Target, an apoptosis-inducing TAF9-like domain 1 family protein from leotiomyceta: MEPNEEVGLEERLKSALWLSIGKIVDEETIKLGINATPQFIGALTEMVWAQVETVSQDLESFAKHAGRSTINVADVMLLARRNEGLESILRAFVDRQREEES

Starting design, an 89-residue minibinder: MKYIKAIVLIVILIILGDALESGAIKNEEAREQLRKFASDLSDELKDIIKDDPEMKAEVKEQLREMLEDDDWTPGQKEFIREFLDGLDE

A model of the two together, with the target as the first chain:
Amino acid sequence: MEPNEEVGLEERLKSALWLSIGKIVDEETIKLGINATPQFIGALTEMVWAQVETVSQDLESFAKHAGRSTINVADVMLLARRNEGLESILRAFVDRQREEES
Amino acid sequence: MKYIKAIVLIVILIILGDALESGAIKNEEAREQLRKFASDLSDELKDIIKDDPEMKAEVKEQLREMLEDDDWTPGQKEFIREFLDGLDE
Repeated sequence: MEPNEEVGLEERLKSALWLSIGKIVDEETIKLGINATPQFIGALTEMVWAQVETVSQDLESFAKHAGRSTINVADVMLLARRNEGLESILRAFVDRQREEES
Repeated sequence: MKYIKAIVLIVILIILGDALESGAIKNEEAREQLRKFASDLSDELKDIIKDDPEMKAEVKEQLREMLEDDDWTPGQKEFIREFLDGLDE
């Protein structure tokens, strides 16, 4: 993959994530009558993107080590099982909402 | 894998869809927020993939190979099929 193509694609994917996160945060803050800062939306996006990067590296490593060019279910389940991070991220998100409501 | 990050985002949507469908997320407001997030992200990903014929072809090949893996649940396969169909719109 050429470096300039990789940077452009990565920026588009991250922007899609940022936009999707921003839309739900904006809808929620309108309902609550408060304002979410761009910094808060950006921080959430960076947290999720860091997980995308970690998972991507792990899955590529698994496939490469196995001599495969494709990802299988076992690879995904292994990461989900080892990485309580998905559960922890969801829990942290819920805890932040509770804290903001109180 | 050239488009691994896009594939990872699709996998996250598969896992999130299962969590939403299974009732694992009990907070109704959180479920609605995550449902909207999944819908918005899915639409954005499809647009990005459709915009690049090489990416579209490679992502479609990867998803079709995933469908041949019988270890996915029927609901997971249904999501993958719907995503594939959306790339051809």

The site is mostly helical, with a nonpolar core edged by charged residues. The binder's first helix lies against target L13, W49, V52, V55, S56 and V76. Its second follows the target helix running from R12 to E28, while its third helix and the loop after it reach target T70 and V73. All structures and effects on binding described here come from computation, not measurement.

Each round edits the baseline, the best design so far. Edits are always in the binder.

## Round 1: F37S

Relative to the baseline, F37S makes the predicted interaction neither stronger nor weaker. Binder F37 covers target L17, S20, I21 and I24. Serine keeps the I24 contact and forms a hydrogen bond involving the backbone with target S20. The ring seems dispensable here, perhaps because the new bond offsets the lost packing. The baseline keeps F37.

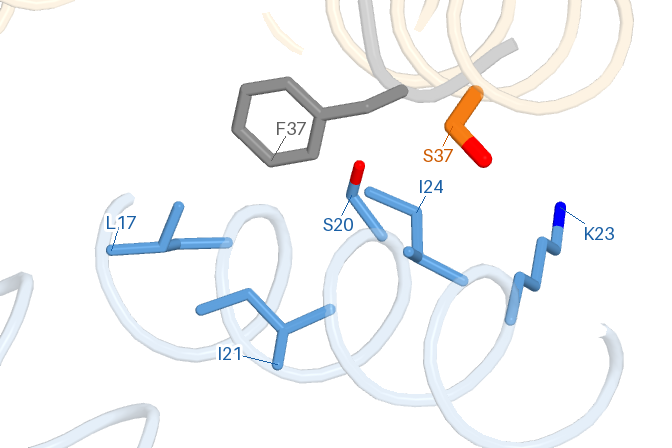
F37S beside target L17, S20, I21 and I24, with the old side chain gray, the new one orange and target residues blue. In every panel, a dashed line is a polar contact in that particular model; some don't hold up in repeat predictions, and the text doesn't count them.

## Round 2: V11L+Q33S

Predicted binding by V11L+Q33S surpasses that of the baseline. Leucine, like valine, rests on target V76, and its extra carbon may fill that nonpolar spot better. Serine keeps glutamine's hydrogen bond to target E28 but gives up its packing there and its bond to target Q97. Neither edit can be credited alone, and both carry forward.

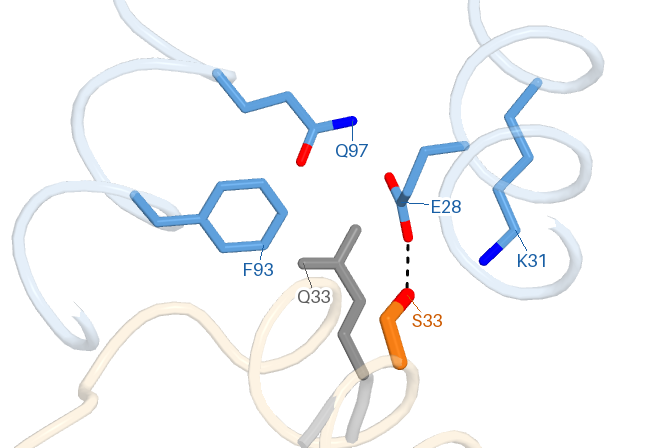
Q33S near target E28 and Q97.

## Round 3: F37V+E65D+D71L

The computation places F37V+E65D+D71L below the baseline. Valine loses the ring's contacts with target L17 and I21, and binder L41 loses its backbone hydrogen bond with target S20. Aspartate gains a hydrogen bond to target T70, while leucine stays on target V73. Since serine is tolerated at 37, losing the ring is an insufficient explanation. The edits are dropped.

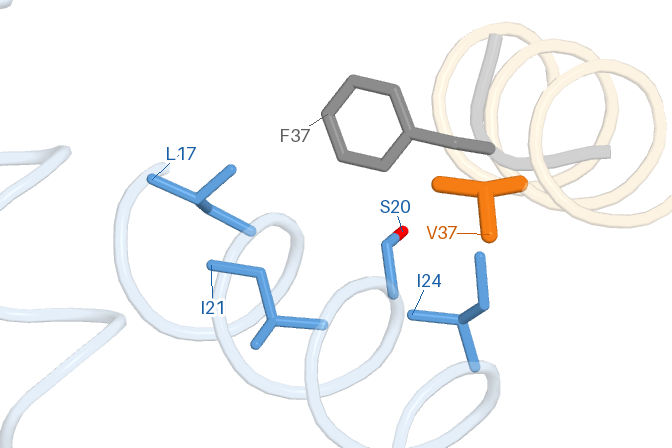
F37V with target L17, S20, I21 and I24.

## Round 4: M1Y+I4Q

With M1Y+I4Q, the binder is expected to bind far less strongly, and no reliable pose emerges. In the baseline, binder M1 and I4 both lean on target E60 and I71, with I4 also on target S56. A rigid ring and a polar amide may fit this patch poorly, but there are no new contacts to check. Neither is kept.

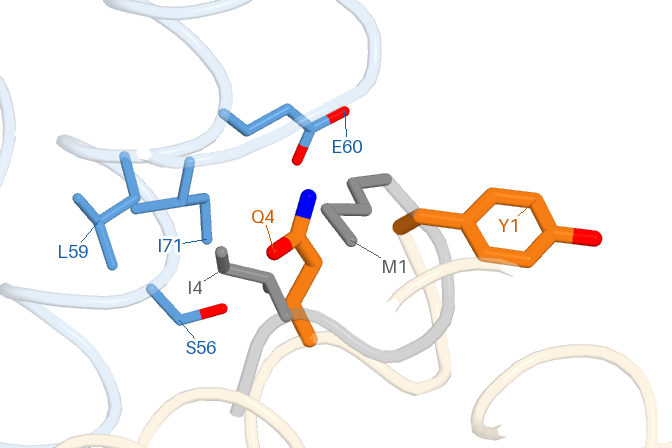
M1Y+I4Q near target S56, L59, E60 and I71.

## Round 5: I4S+L34T+E65I

The I4S+L34T+E65I variant is predicted to associate less readily than the baseline. Serine hydrogen-bonds to target E60 but no longer reaches target I71, and binder M1 loses its hold on E60. Threonine gives up leucine's contact with target V94, while position 65 still only grazes target T70. Two lost nonpolar contacts probably outweigh one new polar bond. The baseline stands.

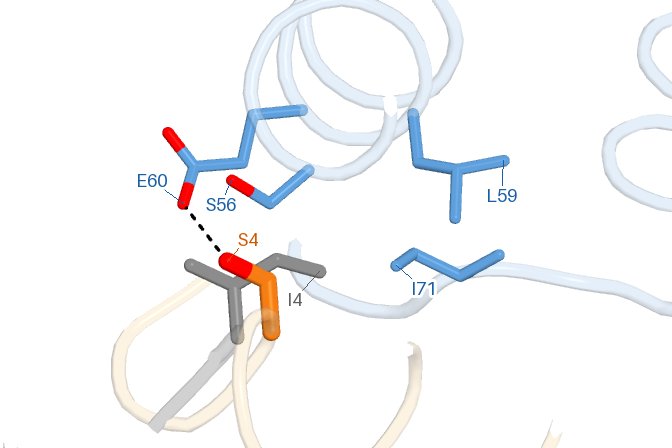
I4S among target S56, L59, E60 and I71.

## Round 6: K36E+L45S

K36E+L45S weakens the predicted interaction. Binder K36 lies against target E27, so glutamate puts two negative charges side by side. Serine at 45 removes leucine's light touch on target L13, and binder Q62 slips off target I71. Repulsion is a plausible cause, though removing a leucine could also loosen the binder's fold. Both edits are discarded.

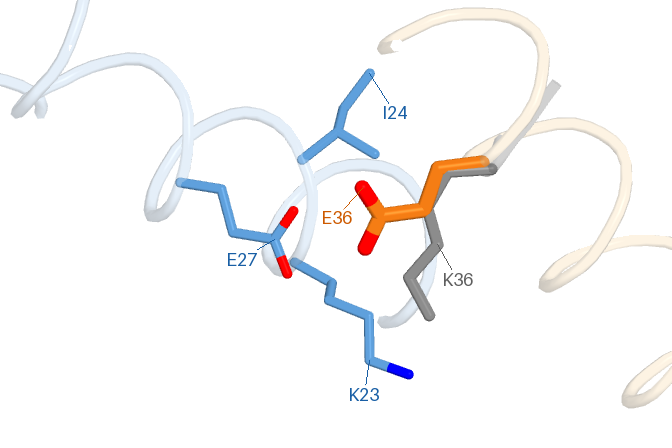
K36E next to target K23, I24 and E27.

## Round 7: D18E+D40N+D71G

Modelled binding by D18E+D40N+D71G exceeds that of the baseline. Asparagine settles on target S20, where aspartate only brushed target S20 and K23. Glycine nearly lets go of target V73, and position 18 has no consistent contact before or after. Binder K36 replaces F37 on target I24. These small shifts do not clearly explain the gain. All three edits join the baseline.

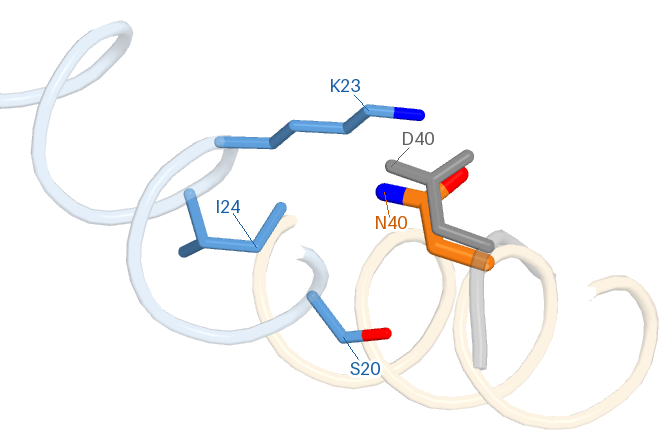
D40N beside target S20, K23 and I24.

## Round 8: M1I+I4M+E44D

M1I+I4M+E44D ranks below the baseline in predicted binding. Isoleucine at 1 loses methionine's contacts with target T70 and I71 and the backbone hydrogen bond to target E60. Methionine at 4 keeps the old contacts and adds target L59. The shorter aspartate keeps target A16 but loses target L19, and binder L11 leaves target V76. Reduced reach at 1 and 44 may be the cost. None is retained.

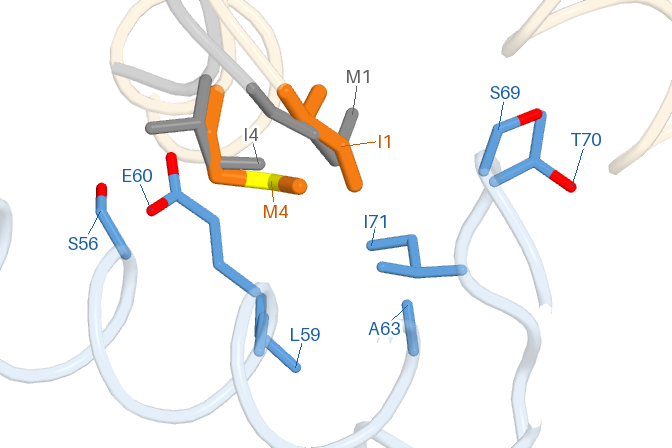
M1I+I4M with target S56, L59, E60, S69, T70 and I71.

## Round 9: A24L+E61H+G75I

Given A24L+E61H+G75I, the binder is expected to bind more strongly. None of the original residues holds a steady contact. Leucine now meets target I89, while histidine skims target T70 and isoleucine skims target R96. Binder I15, E18 and A19 also come to rest on target F93. Covering more of this nonpolar surface is a likely benefit, though no edit is isolated. The set becomes the baseline.

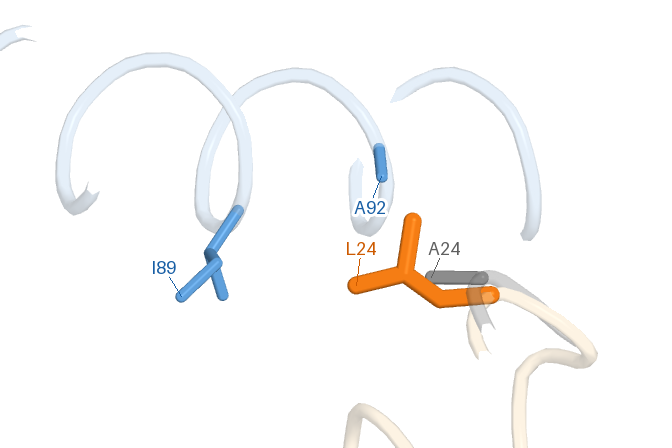
A24L near target I89 and A92, with the old binder superimposed on the new pose.

## Round 10: K5R+L11M+M66F

K5R+L11M+M66F makes the modelled interaction weaker. Arginine forms salt bridges with target E6, E10 and E53 but loses lysine's contact with target V52. Methionine at 11 trades target V76 for L59, and phenylalanine firms up a marginal contact with target I71. Binder I15 and S22 leave target F93 and R96, respectively. The added charge pairs apparently fail to repay the disturbed packing, and the edits are set aside.

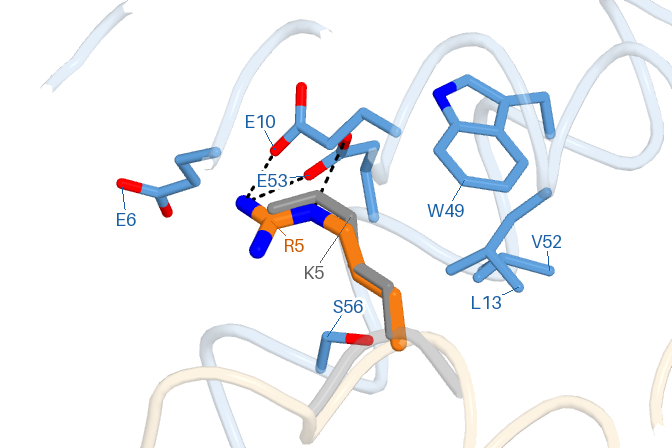
K5R among target E6, E10, W49, V52 and E53.

## Round 11: S33I

Predicted binding by S33I resembles that of the baseline. Isoleucine exchanges serine's hydrogen bond to target E28 for packing against target I24 and E28, while binder L41 loses target A16 and L17. The hydrogen bond therefore looks replaceable at this partly polar edge. S33 stays.

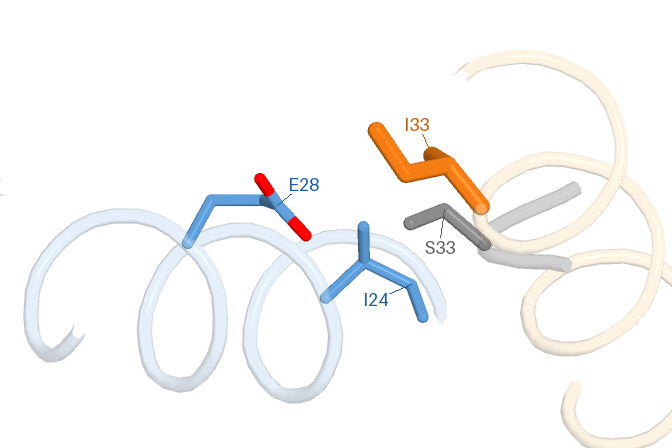
S33I beside target I24 and E28.

## Round 12: I48W+Q62F

The prediction puts I48W+Q62F far below the baseline, with no trustworthy pose. Binder I48 normally sits on target R12 and L13, and binder Q62 lies along target T70 and I71, hydrogen-bonding to the I71 backbone. Phenylalanine's side chain cannot make that bond, and tryptophan may crowd its site. Either could be responsible, and both are dropped.

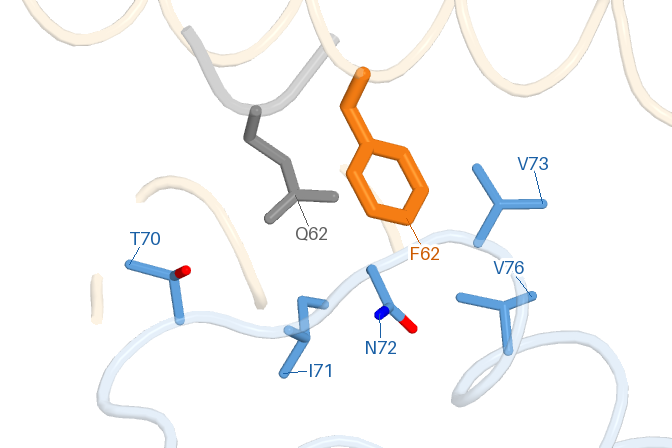
Q62F by target T70, I71, N72 and V73.

## Round 13: P74K

With P74K, the binder is predicted to bind more strongly. Proline makes no lasting contact, whereas lysine forms a hydrogen bond involving the backbone with target Q97, and neighboring binder T73 gains target F93. No salt bridge appears, so the benefit may come from freeing the backbone at the start of the fourth helix rather than from charge. K74 carries forward.

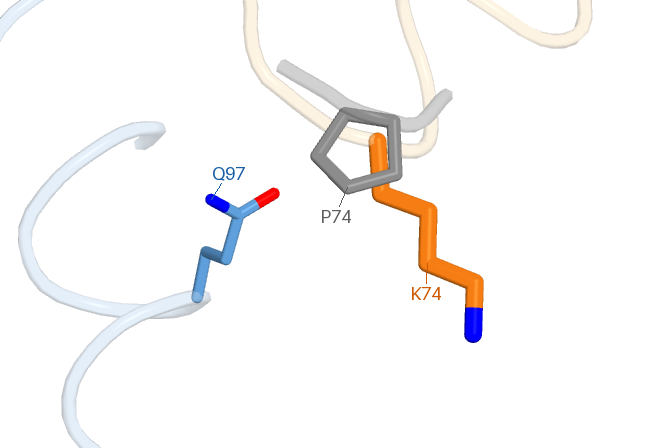
P74K next to target Q97.

## Round 14: L9F

The L9F variant is expected to associate about as readily as the baseline. Leucine touches only target L13, and the ring adds target L17, W49 and V52. Binder K5 gains a salt bridge to target E10, but binder A6 loses target L13 and binder L41 loses target L17. The ring seems to take over its neighbors' packing for no net gain. L9 remains.

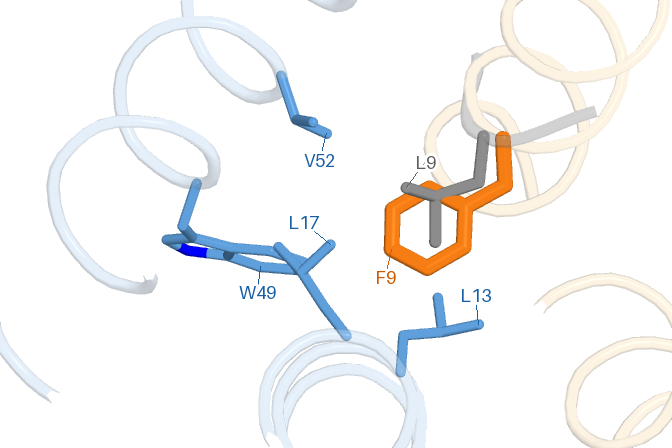
L9F among target L13, L17, W49 and V52.

## Round 15: K5Q+V8L+L11Q

K5Q+V8L+L11Q greatly weakens the predicted interaction and leaves the pose unresolved. In the baseline, binder K5 spans target E10, W49 and V52, binder V8 nestles against target V52, V55 and S56, and binder L11 covers target V76. The edits remove a charge, enlarge a snug residue and put an amide on a nonpolar patch. Any of these might unseat the helix, and none is kept.

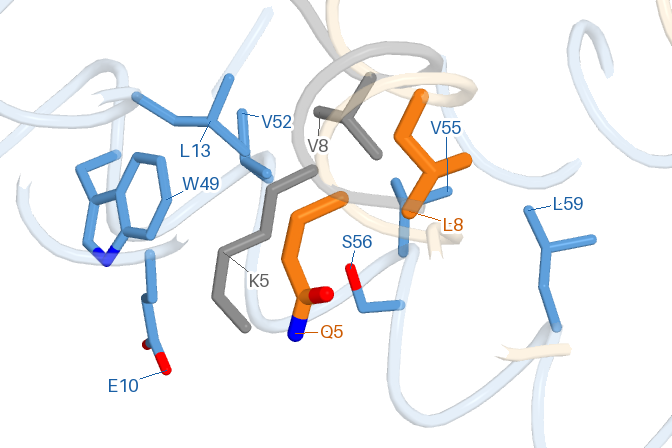
K5Q+V8L near target E10, W49, V52, V55 and S56.

## Round 16: I4V+A19E+I48V

Computed binding by I4V+A19E+I48V trails the baseline by a wide margin. The shorter valines lose target I71 at position 4 and target L13 at position 48, while glutamate loses alanine's contact with target F93. Binder I15, S22 and L24 also leave target L90, R96 and I89, respectively. Thinning several nonpolar contacts at once probably explains the drop. The baseline is unchanged.

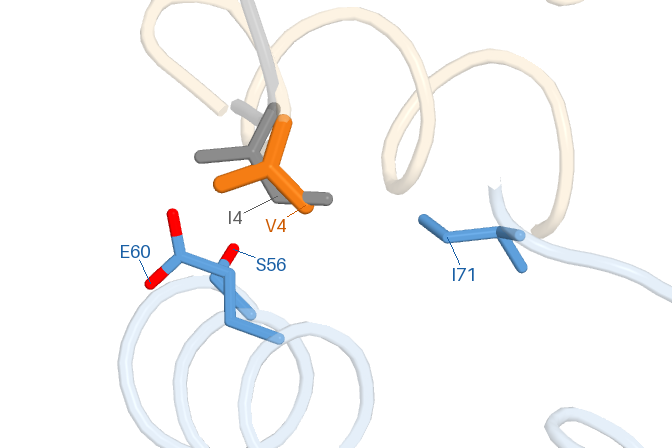
I4V beside target S56, E60 and I71.

## Round 17: S22R+S33K

S22R+S33K falls below the baseline in predicted binding. Arginine adds contact with target F93 and a salt bridge to target E100, but sits close to the positive target R96. Lysine replaces serine's hydrogen bond with a salt bridge to target E28, yet approaches target K31. Nearby like charges may cancel the value of both bridges. Neither edit is adopted.

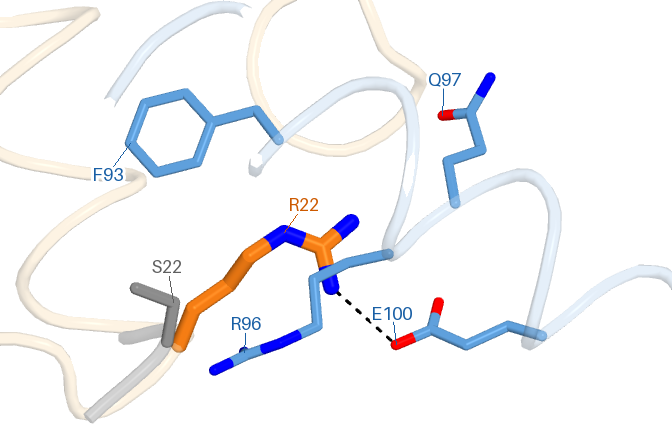
S22R among target F93, R96, Q97 and E100.

## The resulting design

The best design comes from round 13 and carries V11L+D18E+A24L+Q33S+D40N+E61H+D71G+P74K+G75I. It is predicted to bind far better than the start, with a confidently modelled interface.

Final sequence: MKYIKAIVLILILIILGEALESGLIKNEEARESLRKFASNLSDELKDIIKDDPEMKAEVKHQLREMLEDDGWTKIQKEFIREFLDGLDE

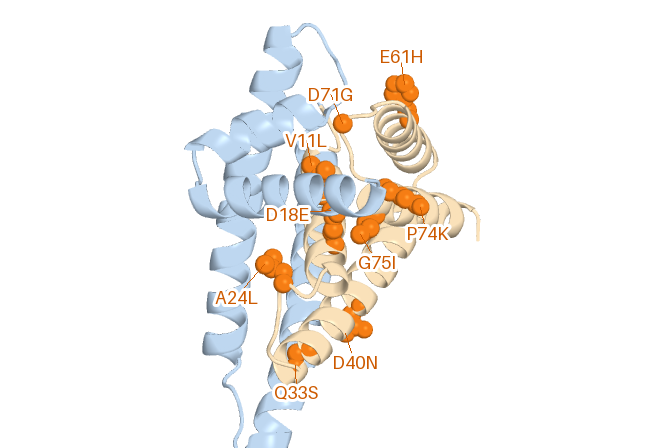
The final complex, with the target pale blue, the binder pale orange and side chains that differ from the start as orange spheres.

## What this target wants

The predictions favor keeping the first helix closely packed: binder M1 and I4 on target I71, V8 on target V52 and V55, and L11 on target V76, with K5 reaching across target W49 to E10. They also favor isoleucine at 48 against target L13, glutamine at 62 for the target I71 backbone, and lysine at 36 opposite target E27. Most of this evidence comes from combined edits, so individual requirements remain uncertain.

Predicted gains accompany wider coverage of target I89 and F93, with leucine at 24 and alanine retained at 19. Replacing proline at 74 with lysine is the one improvement traced to a single edit. Binder positions 9, 33 and 37 are more forgiving, accepting phenylalanine, isoleucine and serine, respectively.

The predictions argue against shortened or polar side chains at the nonpolar anchors, large rings at 48 and 62 together, and new charges beside like charges on the target. Extra salt bridges do not yield a better predicted binder when they come with lost packing or nearby repulsion.